A histidine on a β-strand, with methionines for company, marked the site where a 71-residue helical minibinder met its target, the copper chaperone PCu(A)C from Sphingomonadales. Nothing here was measured: the structures and every verdict on binding came from computational predictions.

Target sequence: MNRSIWPALALALAALGPTGCSGGADETTAPSDPAAPEGISVTDGRMSLPPVAGNPAAVYFTITNAGTKDMFIRSAFVDGAGTATLHMMATWDRKADMQEITQQPVRAGETVKFAPGGLHVMVSDLDPSLVAGGTTEVTLTFAGGDKVSFPVEILAAGDAR

Starting binder: GPTPAALDRALRRFDREDLERYLEEVPFSIFRDFYKQLKRHLDGKDRRGEITEEEREILRQLERKYREYFG

Co-folded model of the target and the binder:
């Protein structure tokens, strides 16, 4: 089906409205950003809101590097938030230890998950417009200055597992 | 940090099932500050005789999770 099997789905999806989460008007999320590094793609973006206004949120996602060059995430930005920092859960001498990290490798051919119990982006100073059921945009900056942007679904505390 | 009013609002809205799901997903760094904030707040309410039994149970649940990180 080289022509695309999507014509039938497009007809059916038109009746469901315009709010296609991932498959809307921007079908090719990863390669469409002119600044995006070749082979970088991000999926499953979500942000877990805190149960208490004023506490930080957590952002999770899966990033794949199908390119030939190792990439290193240096920083993150979340639209509608004041700060975003990379963190990981580490085990040190059989104790949980949480570290802010200055960069996260995504090596050629590697997939890295930011998921509960491991890597996450801690997000502080949330604008009140960031509410459950909404979306916002995350931008990662790599060593060397390349960037990738992707949407995250905003979820109530406890719904981002 | 959150205000005492924000903490009380969260305690009124966030039932124990919601808390359990949140505790399974929350990163330690965020949980640690949440726990310390809530413990300080609820210890203060306890000293004033204002803590409820439900609030005590929430604090016990948070303390159990906190201990899991340190054995």

At the start, the binder's P27 lay against that histidine, the target's H120, while its I30 rested on the target's P56, A58 and M122. Several nonpolar binder residues gathered around P51 and V52 in a target loop, and the binder's second helix ran along another loop, near D159. Each step was compared with the baseline, meaning the best design up to that point.

The first step was D33L, in the binder's third helix, where the aspartate had no consistent contact with the target. The result was a large predicted gain, and the substitution entered the baseline. The leucine settled against the target's N55 and P56, and further contacts appeared elsewhere, including one between the binder's A10 and the target's P51. A nonpolar side chain probably suited the proline ring much better than a carboxylate, which is costly to pull out of water.

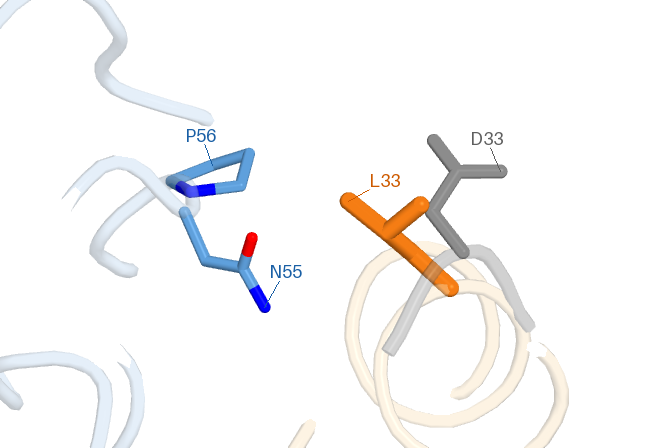
D33L beside the target's N55 and P56, with the old side chain in gray, the new one in orange and target residues in blue. Throughout, dashed lines are the polar contacts of just the one model drawn; the text counts only contacts that most of the models share.

Next, L33T put a threonine in place of the leucine lying against N55 and P56. This variant scored below the baseline, so leucine stayed. Threonine only grazed N55, and the binder's F70 lost its contact with the target's K95. Short and partly polar, threonine seemed unable, like aspartate, to cover the surface that leucine reached.

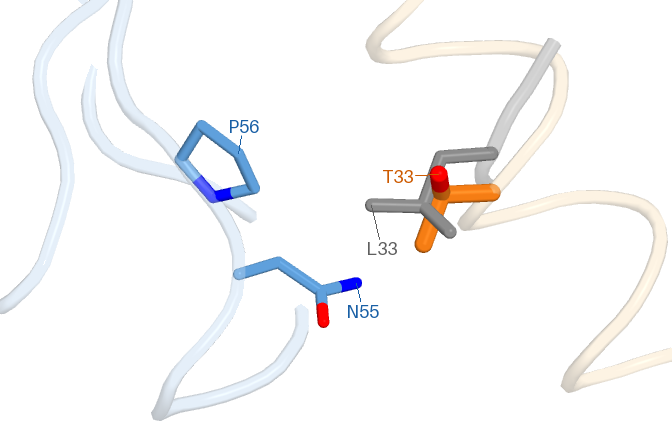
L33T with the target's N55 and P56.

P27H changed the loop proline just before the binder's third helix, which touched the target's A58 and H120. Predicted affinity was far lower, and the proline was kept. The variant could not be placed reliably on the target, so there were no new contacts to interpret. Proline is compact and restricts the backbone, and either property may have mattered.

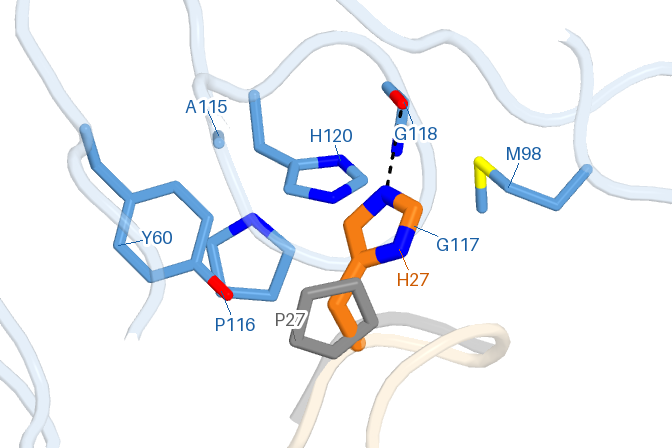
P27H among target residues including Y60, M98, P116 and H120.

In the binder's fourth helix, F70E replaced a phenylalanine that leaned on the target's K95. The design was inferior by the score and was set aside. A glutamate near a lysine might suggest a salt bridge, but this one made only glancing contact with K95. It may have brought charge to the edge of the interface without finding a partner to compensate.

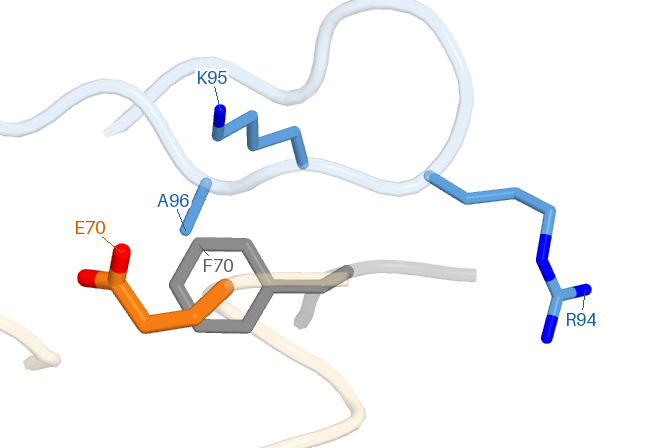
F70E near the target's R94, K95 and A96.

D18R reversed a charge in the binder's second helix, at an aspartate with no lasting target contact. It brought a predicted gain and joined L33 in the baseline. The arginine formed a salt bridge with the target's D159 and a hydrogen bond to the backbone of A157. The likely benefit was that a long, positive side chain now faced an acidic residue that aspartate would have tended to repel.

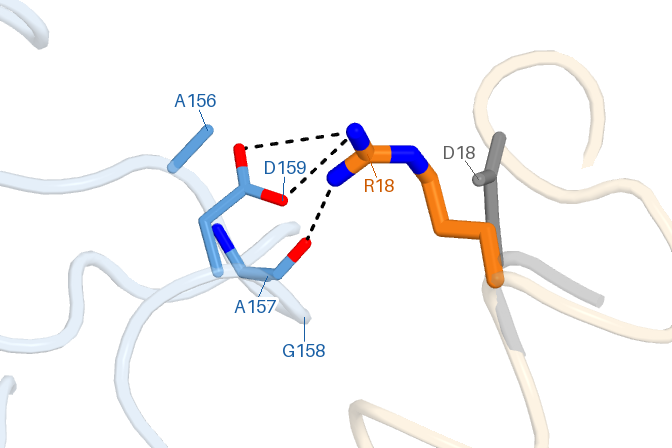
D18R alongside the target's A156, A157, G158 and D159.

With I30V, the binder gave up one carbon from a third-helix isoleucine that sat against the target's P56, A57, A58 and M122. The predicted loss was large, and isoleucine remained. Valine only brushed P56 and A57 and no longer reached A58 or M122. Nonpolar contacts depend steeply on distance, which probably explains why such a conservative substitution cost so much.

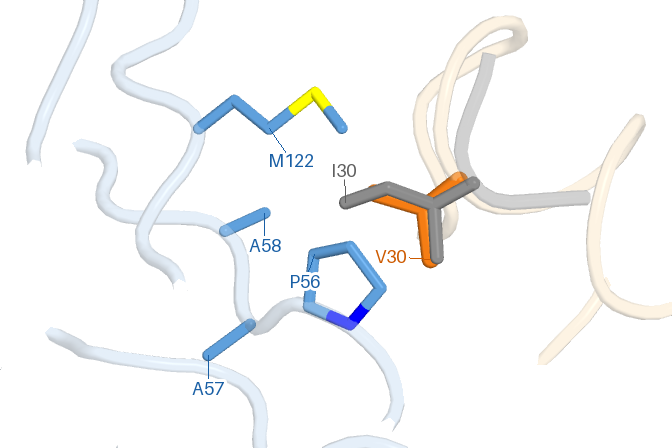
I30V with the target's P56, A57, A58 and M122.

R18H exchanged the binder's arginine, with its bonds to the target's D159 and A157, for histidine. The variant scored about level with the baseline, which kept arginine. Histidine merely skimmed the target's G158, and the binder's R21 also lost its salt bridge to D159, while its P27 picked up the target's Y60. These contacts did not readily explain the tie. Perhaps removing the aspartate had accounted for much of the earlier benefit at position 18.

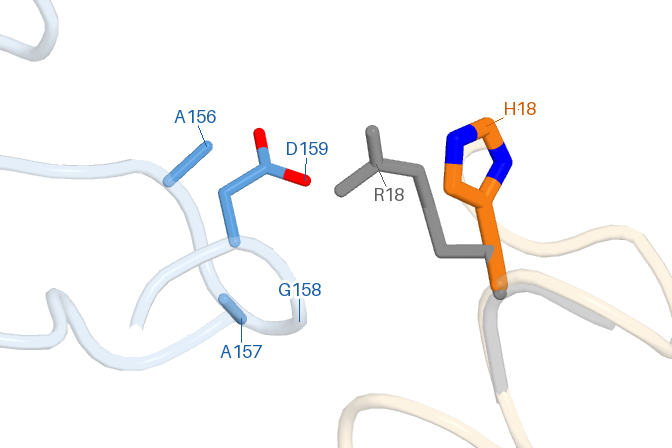
R18H beside the target's A156 through D159.

F34Y added a hydroxyl to the phenylalanine in the binder's third helix that touched the target's P51 and V52. It scored far below the baseline and was dropped. Tyrosine still met both residues, although the binder's I30 lost the target's A57 and new contacts formed elsewhere. The hydroxyl may have been awkward to accommodate at the tip of a rigid ring, but the contacts alone did not account for so large a loss.

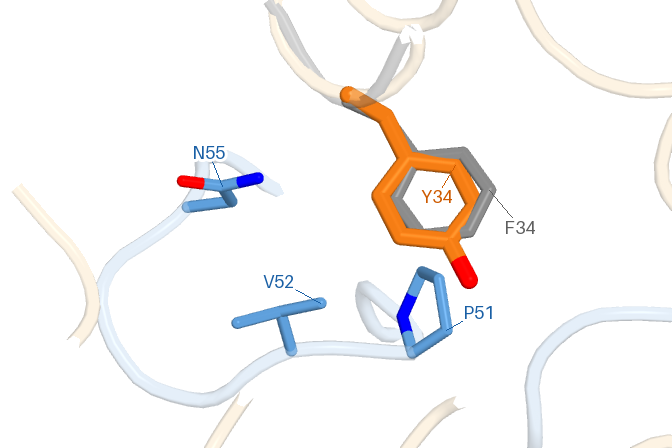
F34Y with the target's P51, V52 and N55.

At the same position, F34D swapped the ring lying against P51 and V52 for a small acidic side chain. Predicted affinity was higher, and D34 was carried forward with R18 and L33. The aspartate kept contact with P51, gave up V52 and made a hydrogen bond to the target's N55. The binder's second helix also rearranged its contacts, with R21 losing its salt bridge to D159 but lying against D159 and A160. Given the tyrosine result, polarity alone was unlikely to be the reason; a short side chain apparently put its polar group where N55 could use it.

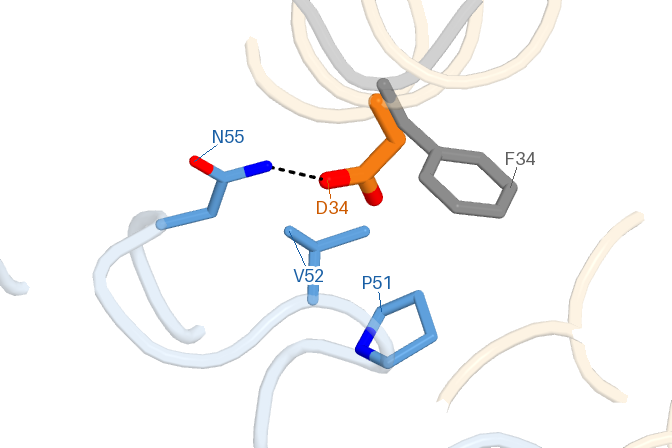
F34D with the target's P51, V52 and N55.

R13T, in the binder's first helix, shortened an arginine that only grazed the target's P50 and P51. Predicted affinity was essentially unchanged, and the baseline stood. Threonine made no regular contact with the target, suggesting that this peripheral position had contributed little.

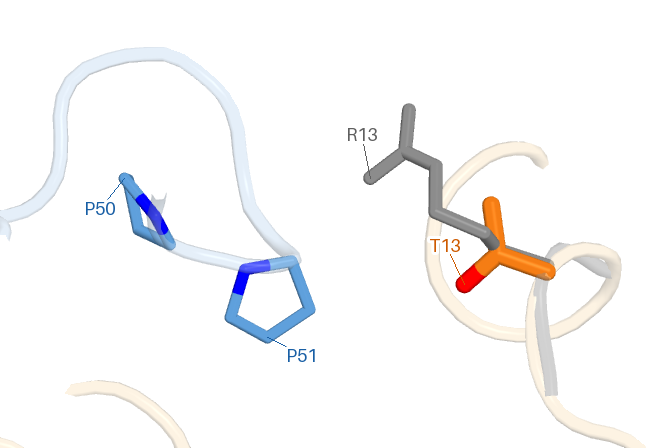
R13T near the target's P50 and P51.

Then came R18K. In the current baseline, the binder's arginine rested on the target's G158 and paired with D159. The two designs were comparable by the score, so arginine was retained. Lysine reproduced both interactions, as might be expected of another long, positively charged side chain.

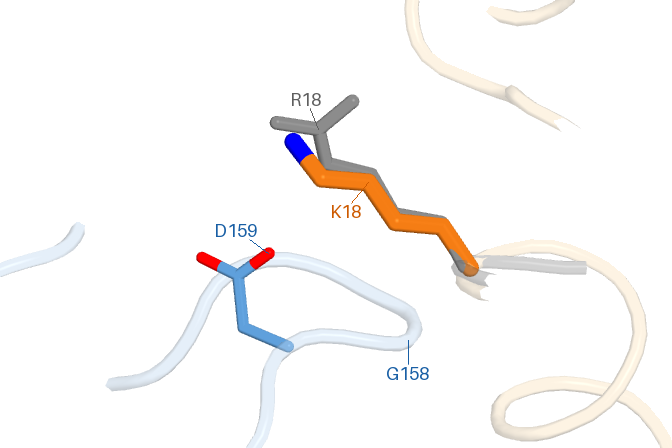
R18K beside the target's G158 and D159.

R32W placed a tryptophan in the binder's third helix, where arginine had made only marginal contact with the target's M98. This step produced a predicted loss and was not kept. Aromatic rings often sit well against methionine, but this one found no stable contact with the target. The cause of the loss was unclear, though the bulk may have disturbed the fit indirectly, since the binder's R21 also parted from D159.

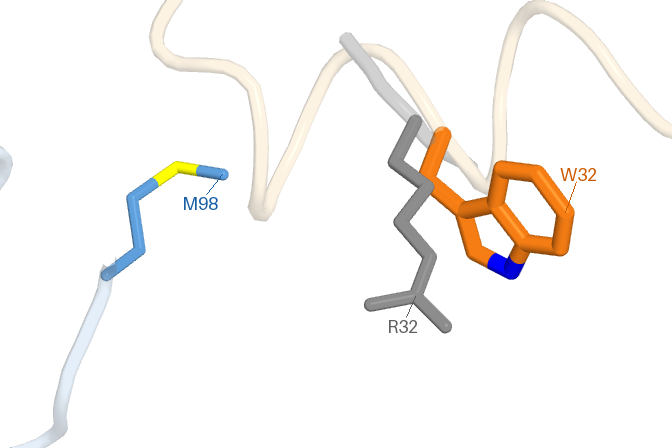
R32W near the target's M98.

F70A removed the ring of the binder's F70, which by now had only a faint contact with the target's K95. There was neither a clear predicted gain nor a loss, and phenylalanine stayed. Alanine did not engage the target, so the ring looked dispensable here. That hinted that the earlier trouble with glutamate came from its charge, although the two substitutions were made on different baselines.

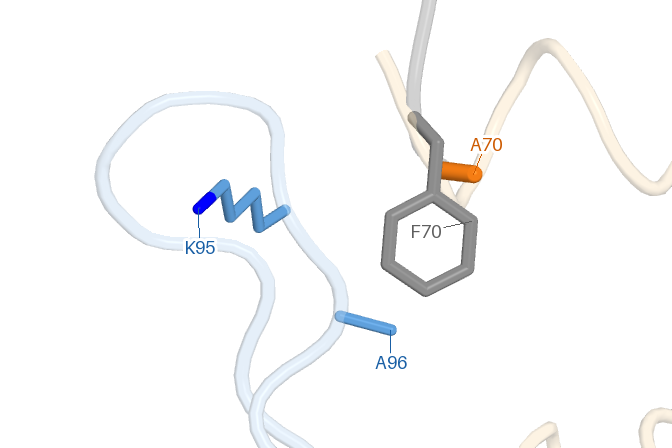
F70A near the target's K95 and A96.

P27T put a small, branched residue in place of the binder's loop proline, still nestled against the target's A58 and H120. By the score, the variant was far inferior, and it was discarded. Threonine held on to H120 but not A58, and the binder's nearby I30 came away from P56 and A57. Together with the histidine result, this suggested that proline both fitted the surface and shaped the loop that positioned the third helix.

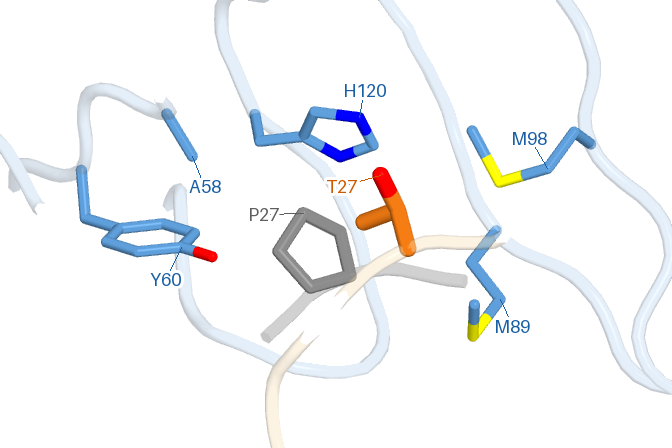
P27T among the target's A58, Y60, M89, M98 and H120.

One residue along, F28V trimmed the phenylalanine at the start of the binder's third helix, which contacted the target's A96 and M98. It scored about the same as the baseline and was not adopted. Valine touched both residues as well as the target's D97, while the binder's I30 lost A57. A smaller nonpolar group seemed sufficient for this patch.

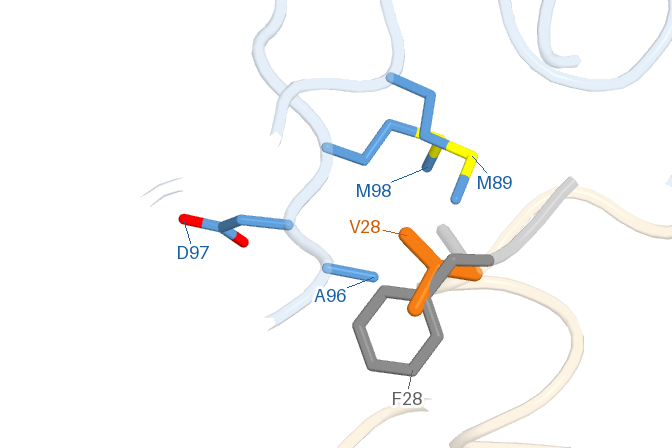
F28V with the target's M89, A96, D97 and M98.

R32K replaced the binder's arginine at the fringe of the target's M98 with lysine. Predicted affinity held steady, leaving the baseline as it was. Lysine had no persistent target contact, so losing the light touch on M98 was probably not what had hurt the tryptophan variant. A flexible, charged side chain may simply have suited this position better than a bulky ring.

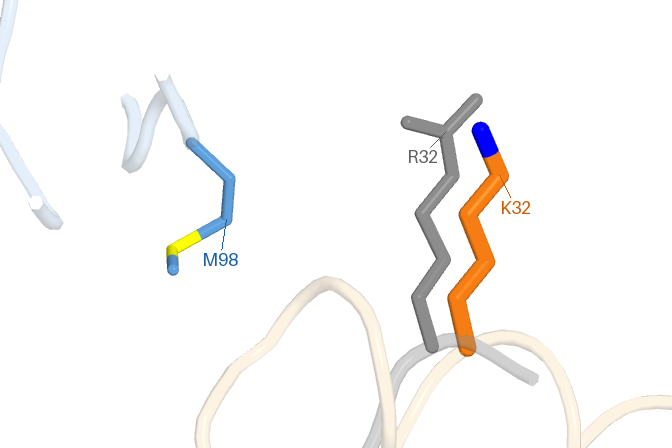
R32K near the target's M98.

The best design of the series carried D18R/D33L/F34D. It scored far above the starting binder, and its interface was predicted with confidence.

Final binder: GPTPAALDRALRRFDRERLERYLEEVPFSIFRLDYKQLKRHLDGKDRRGEITEEEREILRQLERKYREYFG

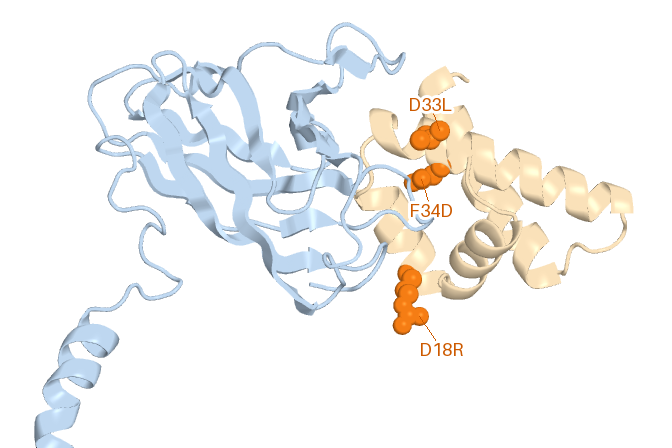
The final complex, with the target in pale blue, the binder in pale orange and the side chains of D18R/D33L/F34D as orange spheres.

Overall, the predictions favored a close nonpolar fit over the target's P56, A58, H120 and M122. On the binder, that meant proline at 27, the full length of isoleucine at 30, and leucine at 33 to cover the target's N55 and P56. Beside this core, they preferred a short hydrogen-bond acceptor at 34, with aspartate reaching N55. At binder position 18, facing the target's D159, arginine was preferred to aspartate, and lysine or histidine did about as well as arginine. The modelled interface also included the binder's P2, L7, A10, F14, Y22 and L38 around the target's P51 and V52, its E25 at the target's Y60, and its Y69 at M89 and A96, though none of these was varied.

The binder's edges were more forgiving, accepting threonine at 13, valine at 28, lysine at 32 and alanine at 70. The choices to avoid, by these predictions, were histidine or threonine at 27, a shorter side chain at 30, a short polar one at 33, tyrosine at 34, tryptophan at 32, and an acidic residue at 18 or 70.